User: The target is a DUF7768 domain-containing protein from Gammaproteobacteria. What is its binding site like?

Target sequence: MQTKLIYVAGPYRGVTQEAIKLNIAVAKQVGKLVAQKGWMPVIPHLNTCEFELIAPELKDEFWLEGTMELMRRCWAVVLCPGWQNSSGTLAEIKEAKRLNLTVYETEHHVPKLEALWS

Starting minibinder: GKAYENITDEEVIEAYRRLVKNGLKPKDANPLYFAFAGLKDEASFQRVVARIRKEAAGLSPDLQKAVEYYIHLGAIYFYAYLAL

Advisor: The target offers a largely nonpolar helix face, including Leu22, Ala25 and Val26, beside a loop running from Pro81 to Asn85 and a polar stretch from Glu105 to His108. The binder covers these mainly with its second and fourth helices. All structures and binding effects here are computed, so treat them as plausible estimates rather than measurements.

User: What happens with binder Tyr79 to Gln and Ala80 to Leu?

Advisor: This variant is predicted to bind far worse. In the fourth helix, Ala80 nestles against target Ala25, Val26 and Gln29, while Tyr79 only grazes that glutamine. The variant cannot be placed reliably. Leucine may crowd the target helix, though the two substitutions are not separated. The start remains the working design.

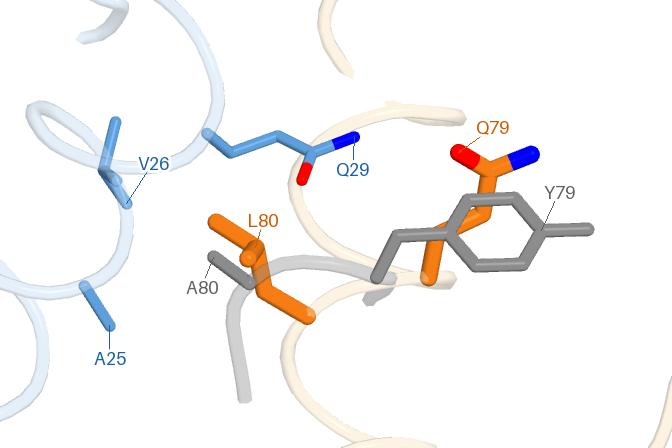
Ala80 to Leu and Tyr79 to Gln near target Ala25, Val26 and Gln29, with old side chains gray, new ones orange and target residues blue. Here and below, any dashes link polar atoms that lie close in one sampled model; some don't hold up in repeat predictions, and the text doesn't count them.

User: What about Leu73 to Met with Ala80 to Phe?

Advisor: The pair is predicted to impair binding severely and is dropped. Leu73 originally rests on target Pro81, and the new arrangement is uncertain. Plausibly, an aromatic ring cannot fit where alanine's methyl group sits.

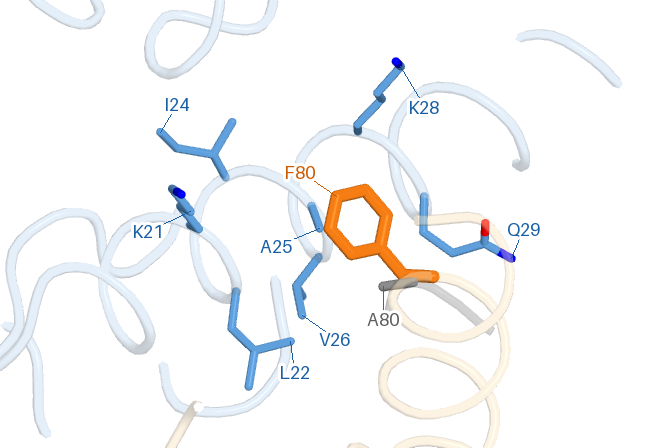
Ala80 to Phe, overlaid on the earlier pose, near target Ala25, Val26 and Gln29.

User: And Asn30 to Lys with His72 to Asp?

Advisor: That is predicted to bind worse, so neither stays. Asn30 brushes target Gly82 and Asn85, while His72 hydrogen-bonds to target Glu107 and touches target His108. No dependable pose emerges, but aspartate might repel the similarly charged glutamate.

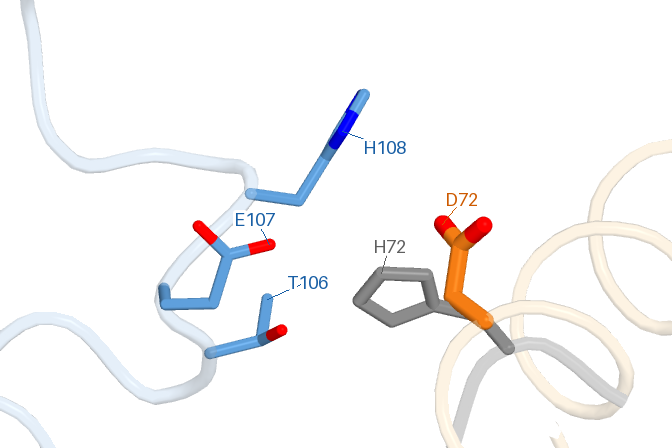
His72 to Asp beside target Thr106, Glu107 and His108.

User: What does Tyr33 to Leu do?

Advisor: It is predicted to improve binding and enters the working design. This second-helix tyrosine lies against target Pro81, which leucine scarcely reaches. Elsewhere, binder Lys2 gains contact with target Glu18. These contacts do not clearly explain the gain.

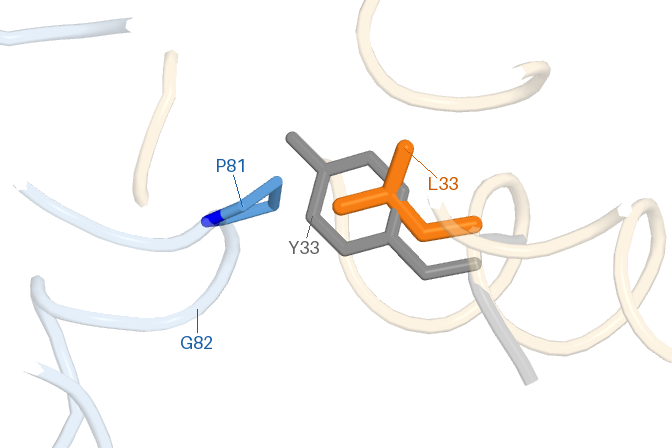
Tyr33 to Leu beside target Pro81 and Gly82.

User: How about Pro26 to Ala?

Advisor: The design is predicted to bind far worse, so proline stays. Pro26 leans on target Gln84, and with alanine the binder has no reliable placement. The rigid ring may both supply contact and shape this part of the second helix.

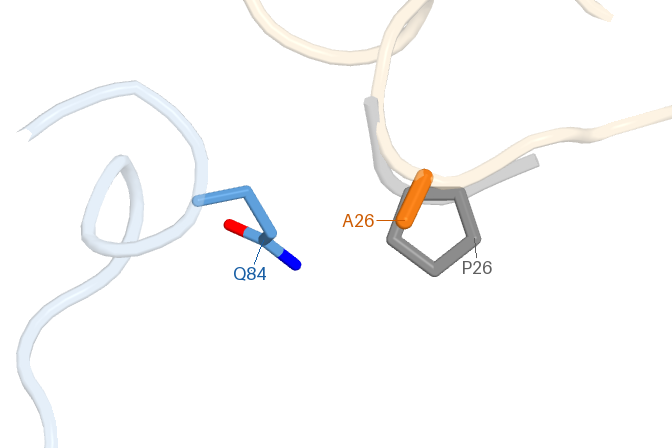
Pro26 to Ala, overlaid on the earlier pose, beside target Gln84.

User: What of Lys2 to Ser with His72 to Pro?

Advisor: Together they are predicted to impair binding and are set aside. Ser2 still touches target Glu18, and Pro72 target His108. However, the hydrogen bond to target Glu107 disappears, as does binder Tyr69's contact with target Thr106. Either loss could contribute.

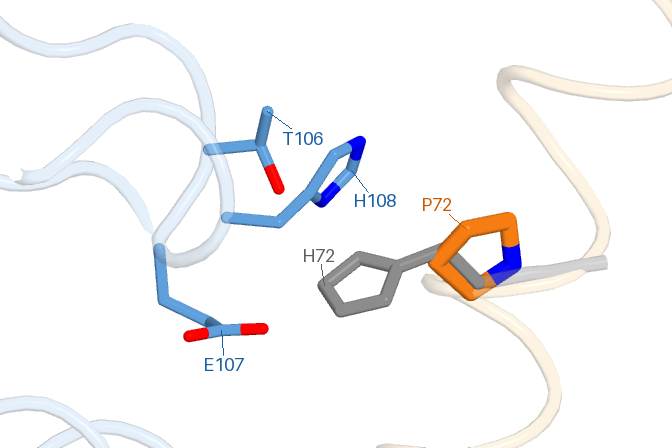
His72 to Pro near target Thr106, Glu107 and His108.

User: And Pro26 to Ala with Leu73 to His?

Advisor: This variant is predicted to bind worse and is not kept. Ala26 still meets target Gln84, and His73 retains target Pro81 while adding a hydrogen bond to target Thr106. Binder Lys2 loses target Glu18. The setback is smaller than with Ala26 alone, suggesting that histidine partly compensates.

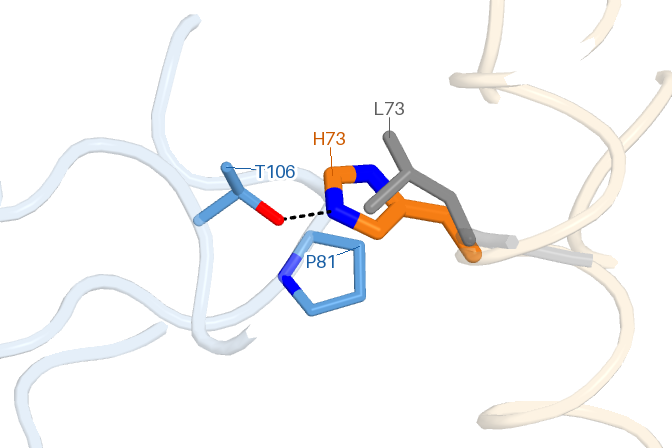
Leu73 to His beside target Pro81 and Thr106.

User: What about Ala3 to Gln, Leu73 to Met and Leu84 to Met?

Advisor: They are predicted to impair binding, so none carries forward. Gln3 hydrogen-bonds to target Thr16 and touches target Glu18, where alanine has no lasting contact. Met73 keeps target Pro81, and Met84 reaches beyond target Ala25 to target Lys21 and Leu22. Binder Lys2 again loses target Glu18. With so much added contact, the cause is unclear.

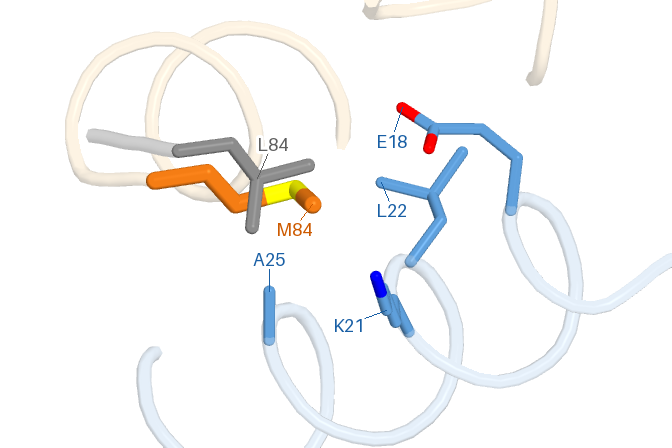
Leu84 to Met near target Glu18, Lys21, Leu22 and Ala25.

User: How does the trial of Phe34 to Asp, His72 to Pro and Leu73 to His fare?

Advisor: It is predicted to bind better, and all three join the working design. Asp34 largely gives up phenylalanine's contact with target Leu22. Pro72 keeps target His108 but lacks the bond to target Glu107. His73 rests on target Pro81 and hydrogen-bonds to target Thr106, while binder Ile76 gains target Leu33. Histidine's polar ring plausibly suits this boundary between nonpolar and polar surface, but no substitution can take sole credit.

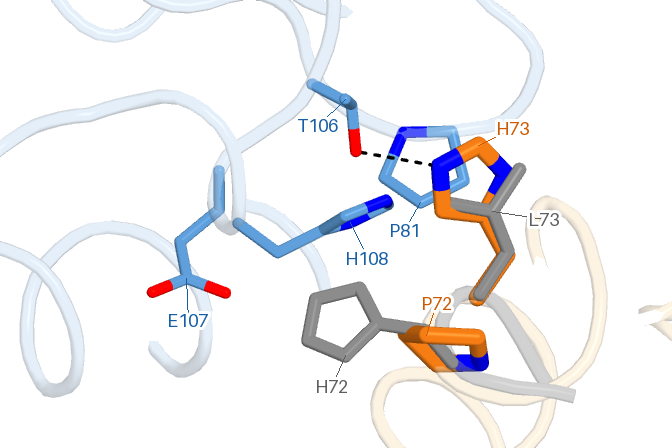
Leu73 to His and His72 to Pro near target Pro81, Thr106, Glu107 and His108.

User: What does Tyr4 to Glu do?

Advisor: It is predicted to impair binding, so tyrosine stays. From the binder's opening loop, Tyr4 lies against target Glu18 and Leu22, whereas glutamate makes no stable contact. It probably covers the leucine poorly and may be repelled by the target's glutamate.

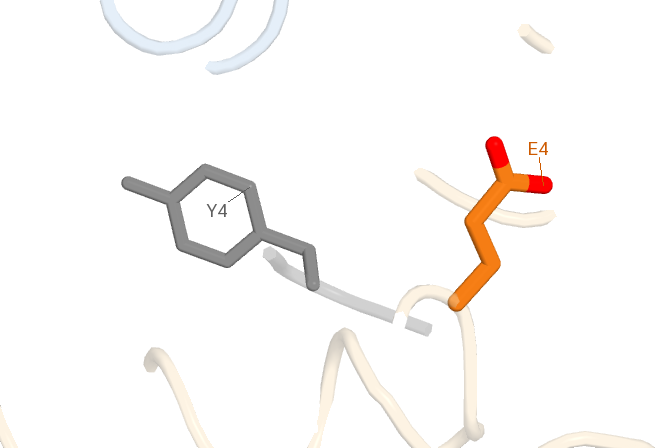
Tyr4 to Glu, with the old binder overlaid on the new pose and no target residue close enough to draw.

User: And Tyr4 to Met, Lys27 to Asn and Tyr69 to Thr?

Advisor: This combination is predicted to bind worse and is discarded. Met4 loses target Glu18 and Leu22, and Thr69 loses target Thr106. Asn27 preserves the backbone hydrogen bond to target Asn85, so the missing aromatic rings seem the likelier cause.

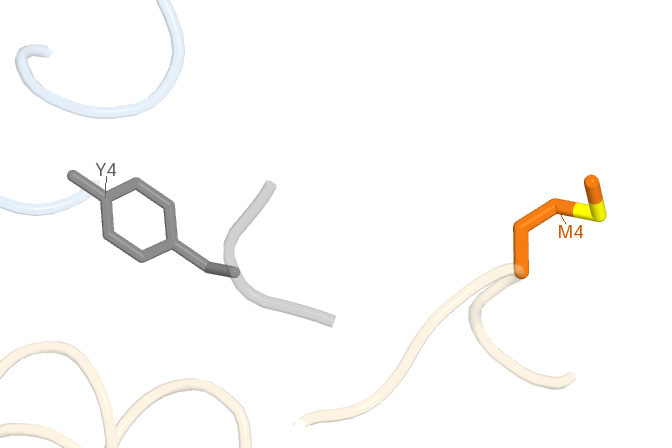
Tyr4 to Met, with the old binder overlaid on the new pose and no target residue within drawing range.

User: What happens with Lys2 to Ser and Leu33 to Tyr?

Advisor: The pair is predicted to improve binding and is adopted. Ser2 hydrogen-bonds to target Glu18, which lysine only skims, and the restored Tyr33 contacts target Pro81, as leucine does by this stage. Hydrogen bonds also form from binder Ala3's backbone to target Glu18 and from binder Asn30 to target Asn85. Since leucine is favored earlier, either serine drives this gain or the preference at position 33 depends on its surroundings.

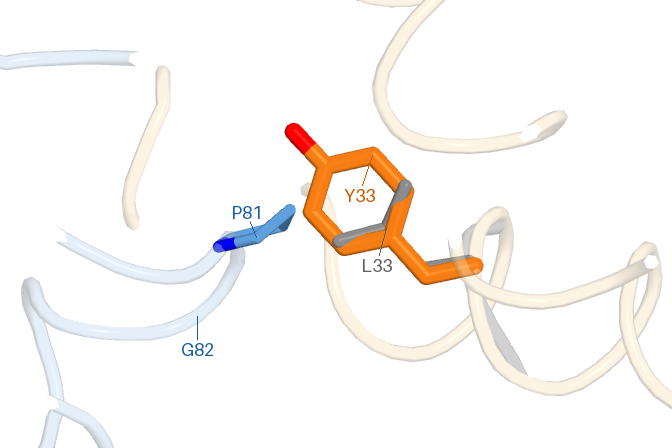
Leu33 to Tyr beside target Pro81 and Gly82.

User: What about Tyr69 to Phe, Phe78 to Arg and Leu84 to Gln?

Advisor: The result is predicted to bind worse, leaving the working design unchanged. Position 69 shifts from target Glu105 to target Thr106, position 78 stays off the interface, and position 84 keeps target Ala25. Binder Ile76 gains target Glu107, but binder Asn30 loses its hydrogen bond, Ala37 its contact with target Leu22, and His73 its packing against target Thr106. These scattered losses suggest a shifted fit.

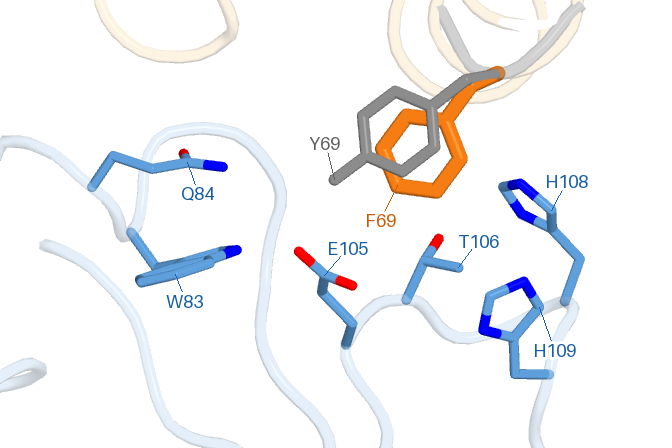
Tyr69 to Phe near target Trp83, Glu105 and Thr106.

User: And Lys27 to His with Ala80 to Tyr?

Advisor: They are predicted to impair binding greatly, and neither is retained. Beforehand, Lys27 makes its backbone bond to target Asn85, and Ala80 fits against target Ala25 and Val26. Afterwards the placement is uncertain, perhaps because tyrosine is too bulky there.

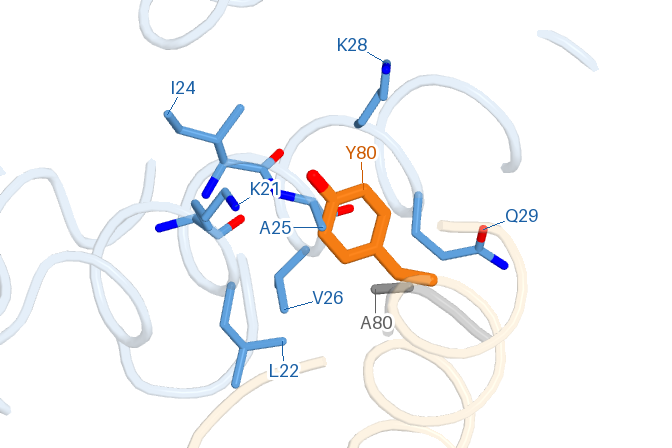
Ala80 to Tyr, overlaid on the earlier pose, near target Ala25, Val26 and Gln29.

User: How about Tyr77 to Lys with Ala80 to Met?

Advisor: This variant is predicted to bind far worse and is dropped. Tyr77 spans target Leu22, Val26 and Pro81 and hydrogen-bonds to that proline's backbone. No trustworthy pose remains. Lysine would put charge into a nonpolar patch, and methionine may overfill alanine's space.

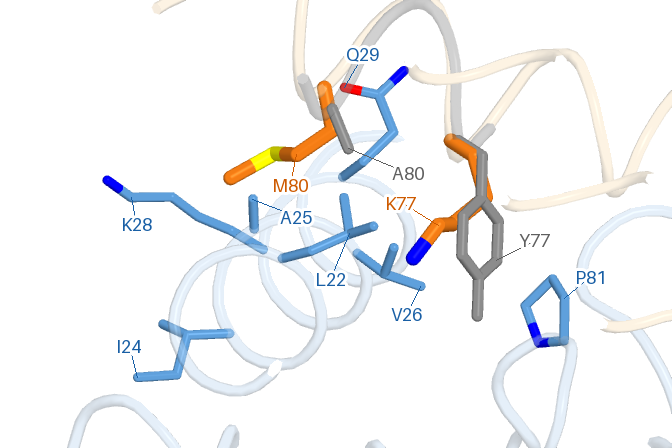
Ala80 to Met and Tyr77 to Lys, overlaid on the earlier pose, near target Leu22, Ala25, Val26 and Pro81.

User: What of Tyr4 to Asn, Tyr77 to Asn and Ala80 to Val?

Advisor: These are predicted to impair binding sharply and are rejected. The new contacts are uncertain. Asparagine probably cannot replace Tyr4's coverage of target Glu18, Ala19 and Leu22, or Tyr77's bridge between target helix and loop. Branched valine may also crowd target Ala25 and Val26.

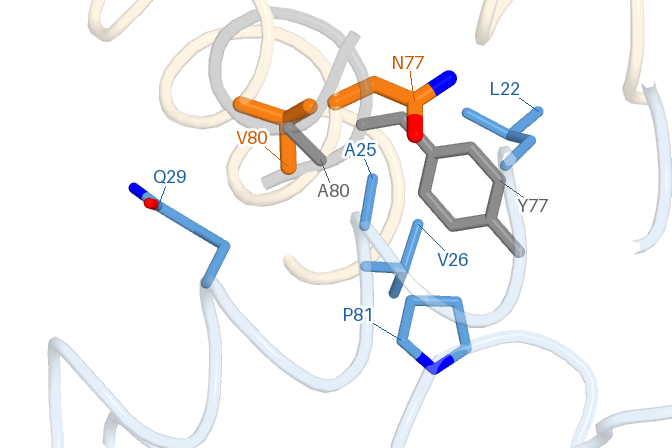
Ala80 to Val and Tyr77 to Asn near target Leu22, Ala25, Val26 and Pro81.

User: Which design is best overall?

Advisor: The one carrying Lys2 to Ser, Phe34 to Asp, His72 to Pro and Leu73 to His. It is predicted to bind far better than the start, with a confidently modelled interface.

Final sequence: GSAYENITDEEVIEAYRRLVKNGLKPKDANPLYDAFAGLKDEASFQRVVARIRKEAAGLSPDLQKAVEYYIPHGAIYFYAYLAL

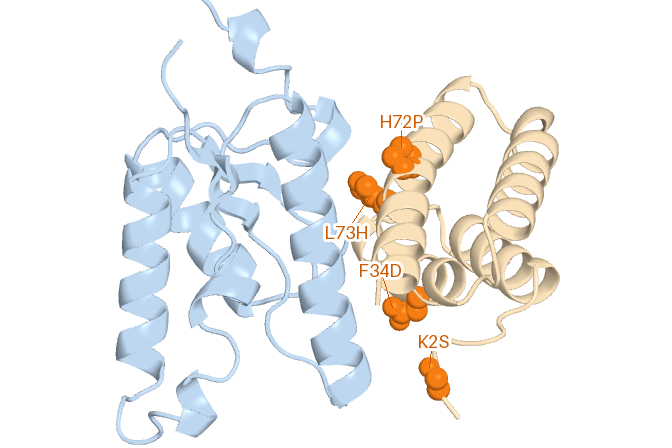
The final complex, with the target pale blue, the binder pale orange and side chains that differ from the start as orange spheres.

User: What does this target want from a binder?

Advisor: The predictions favor a nonpolar center of binder Ile76, Tyr77 and a small Ala80 against the target helix and target Pro81. Around it, they favor aromatic Tyr4 over target Leu22 and rigid Pro26 beside target Gln84. At the rim, the best design uses neutral hydrogen-bonding side chains: Ser2 for target Glu18, Asn30 for target Asn85 and His73 for target Thr106.

They disfavor replacing binder Tyr4 or Pro26. Every variant that enlarges Ala80 or replaces Tyr77 is predicted to bind far worse, although those substitutions always come with others. Binder positions 33 and 72 appear to depend on context, and extra contact alone does not ensure better predicted binding.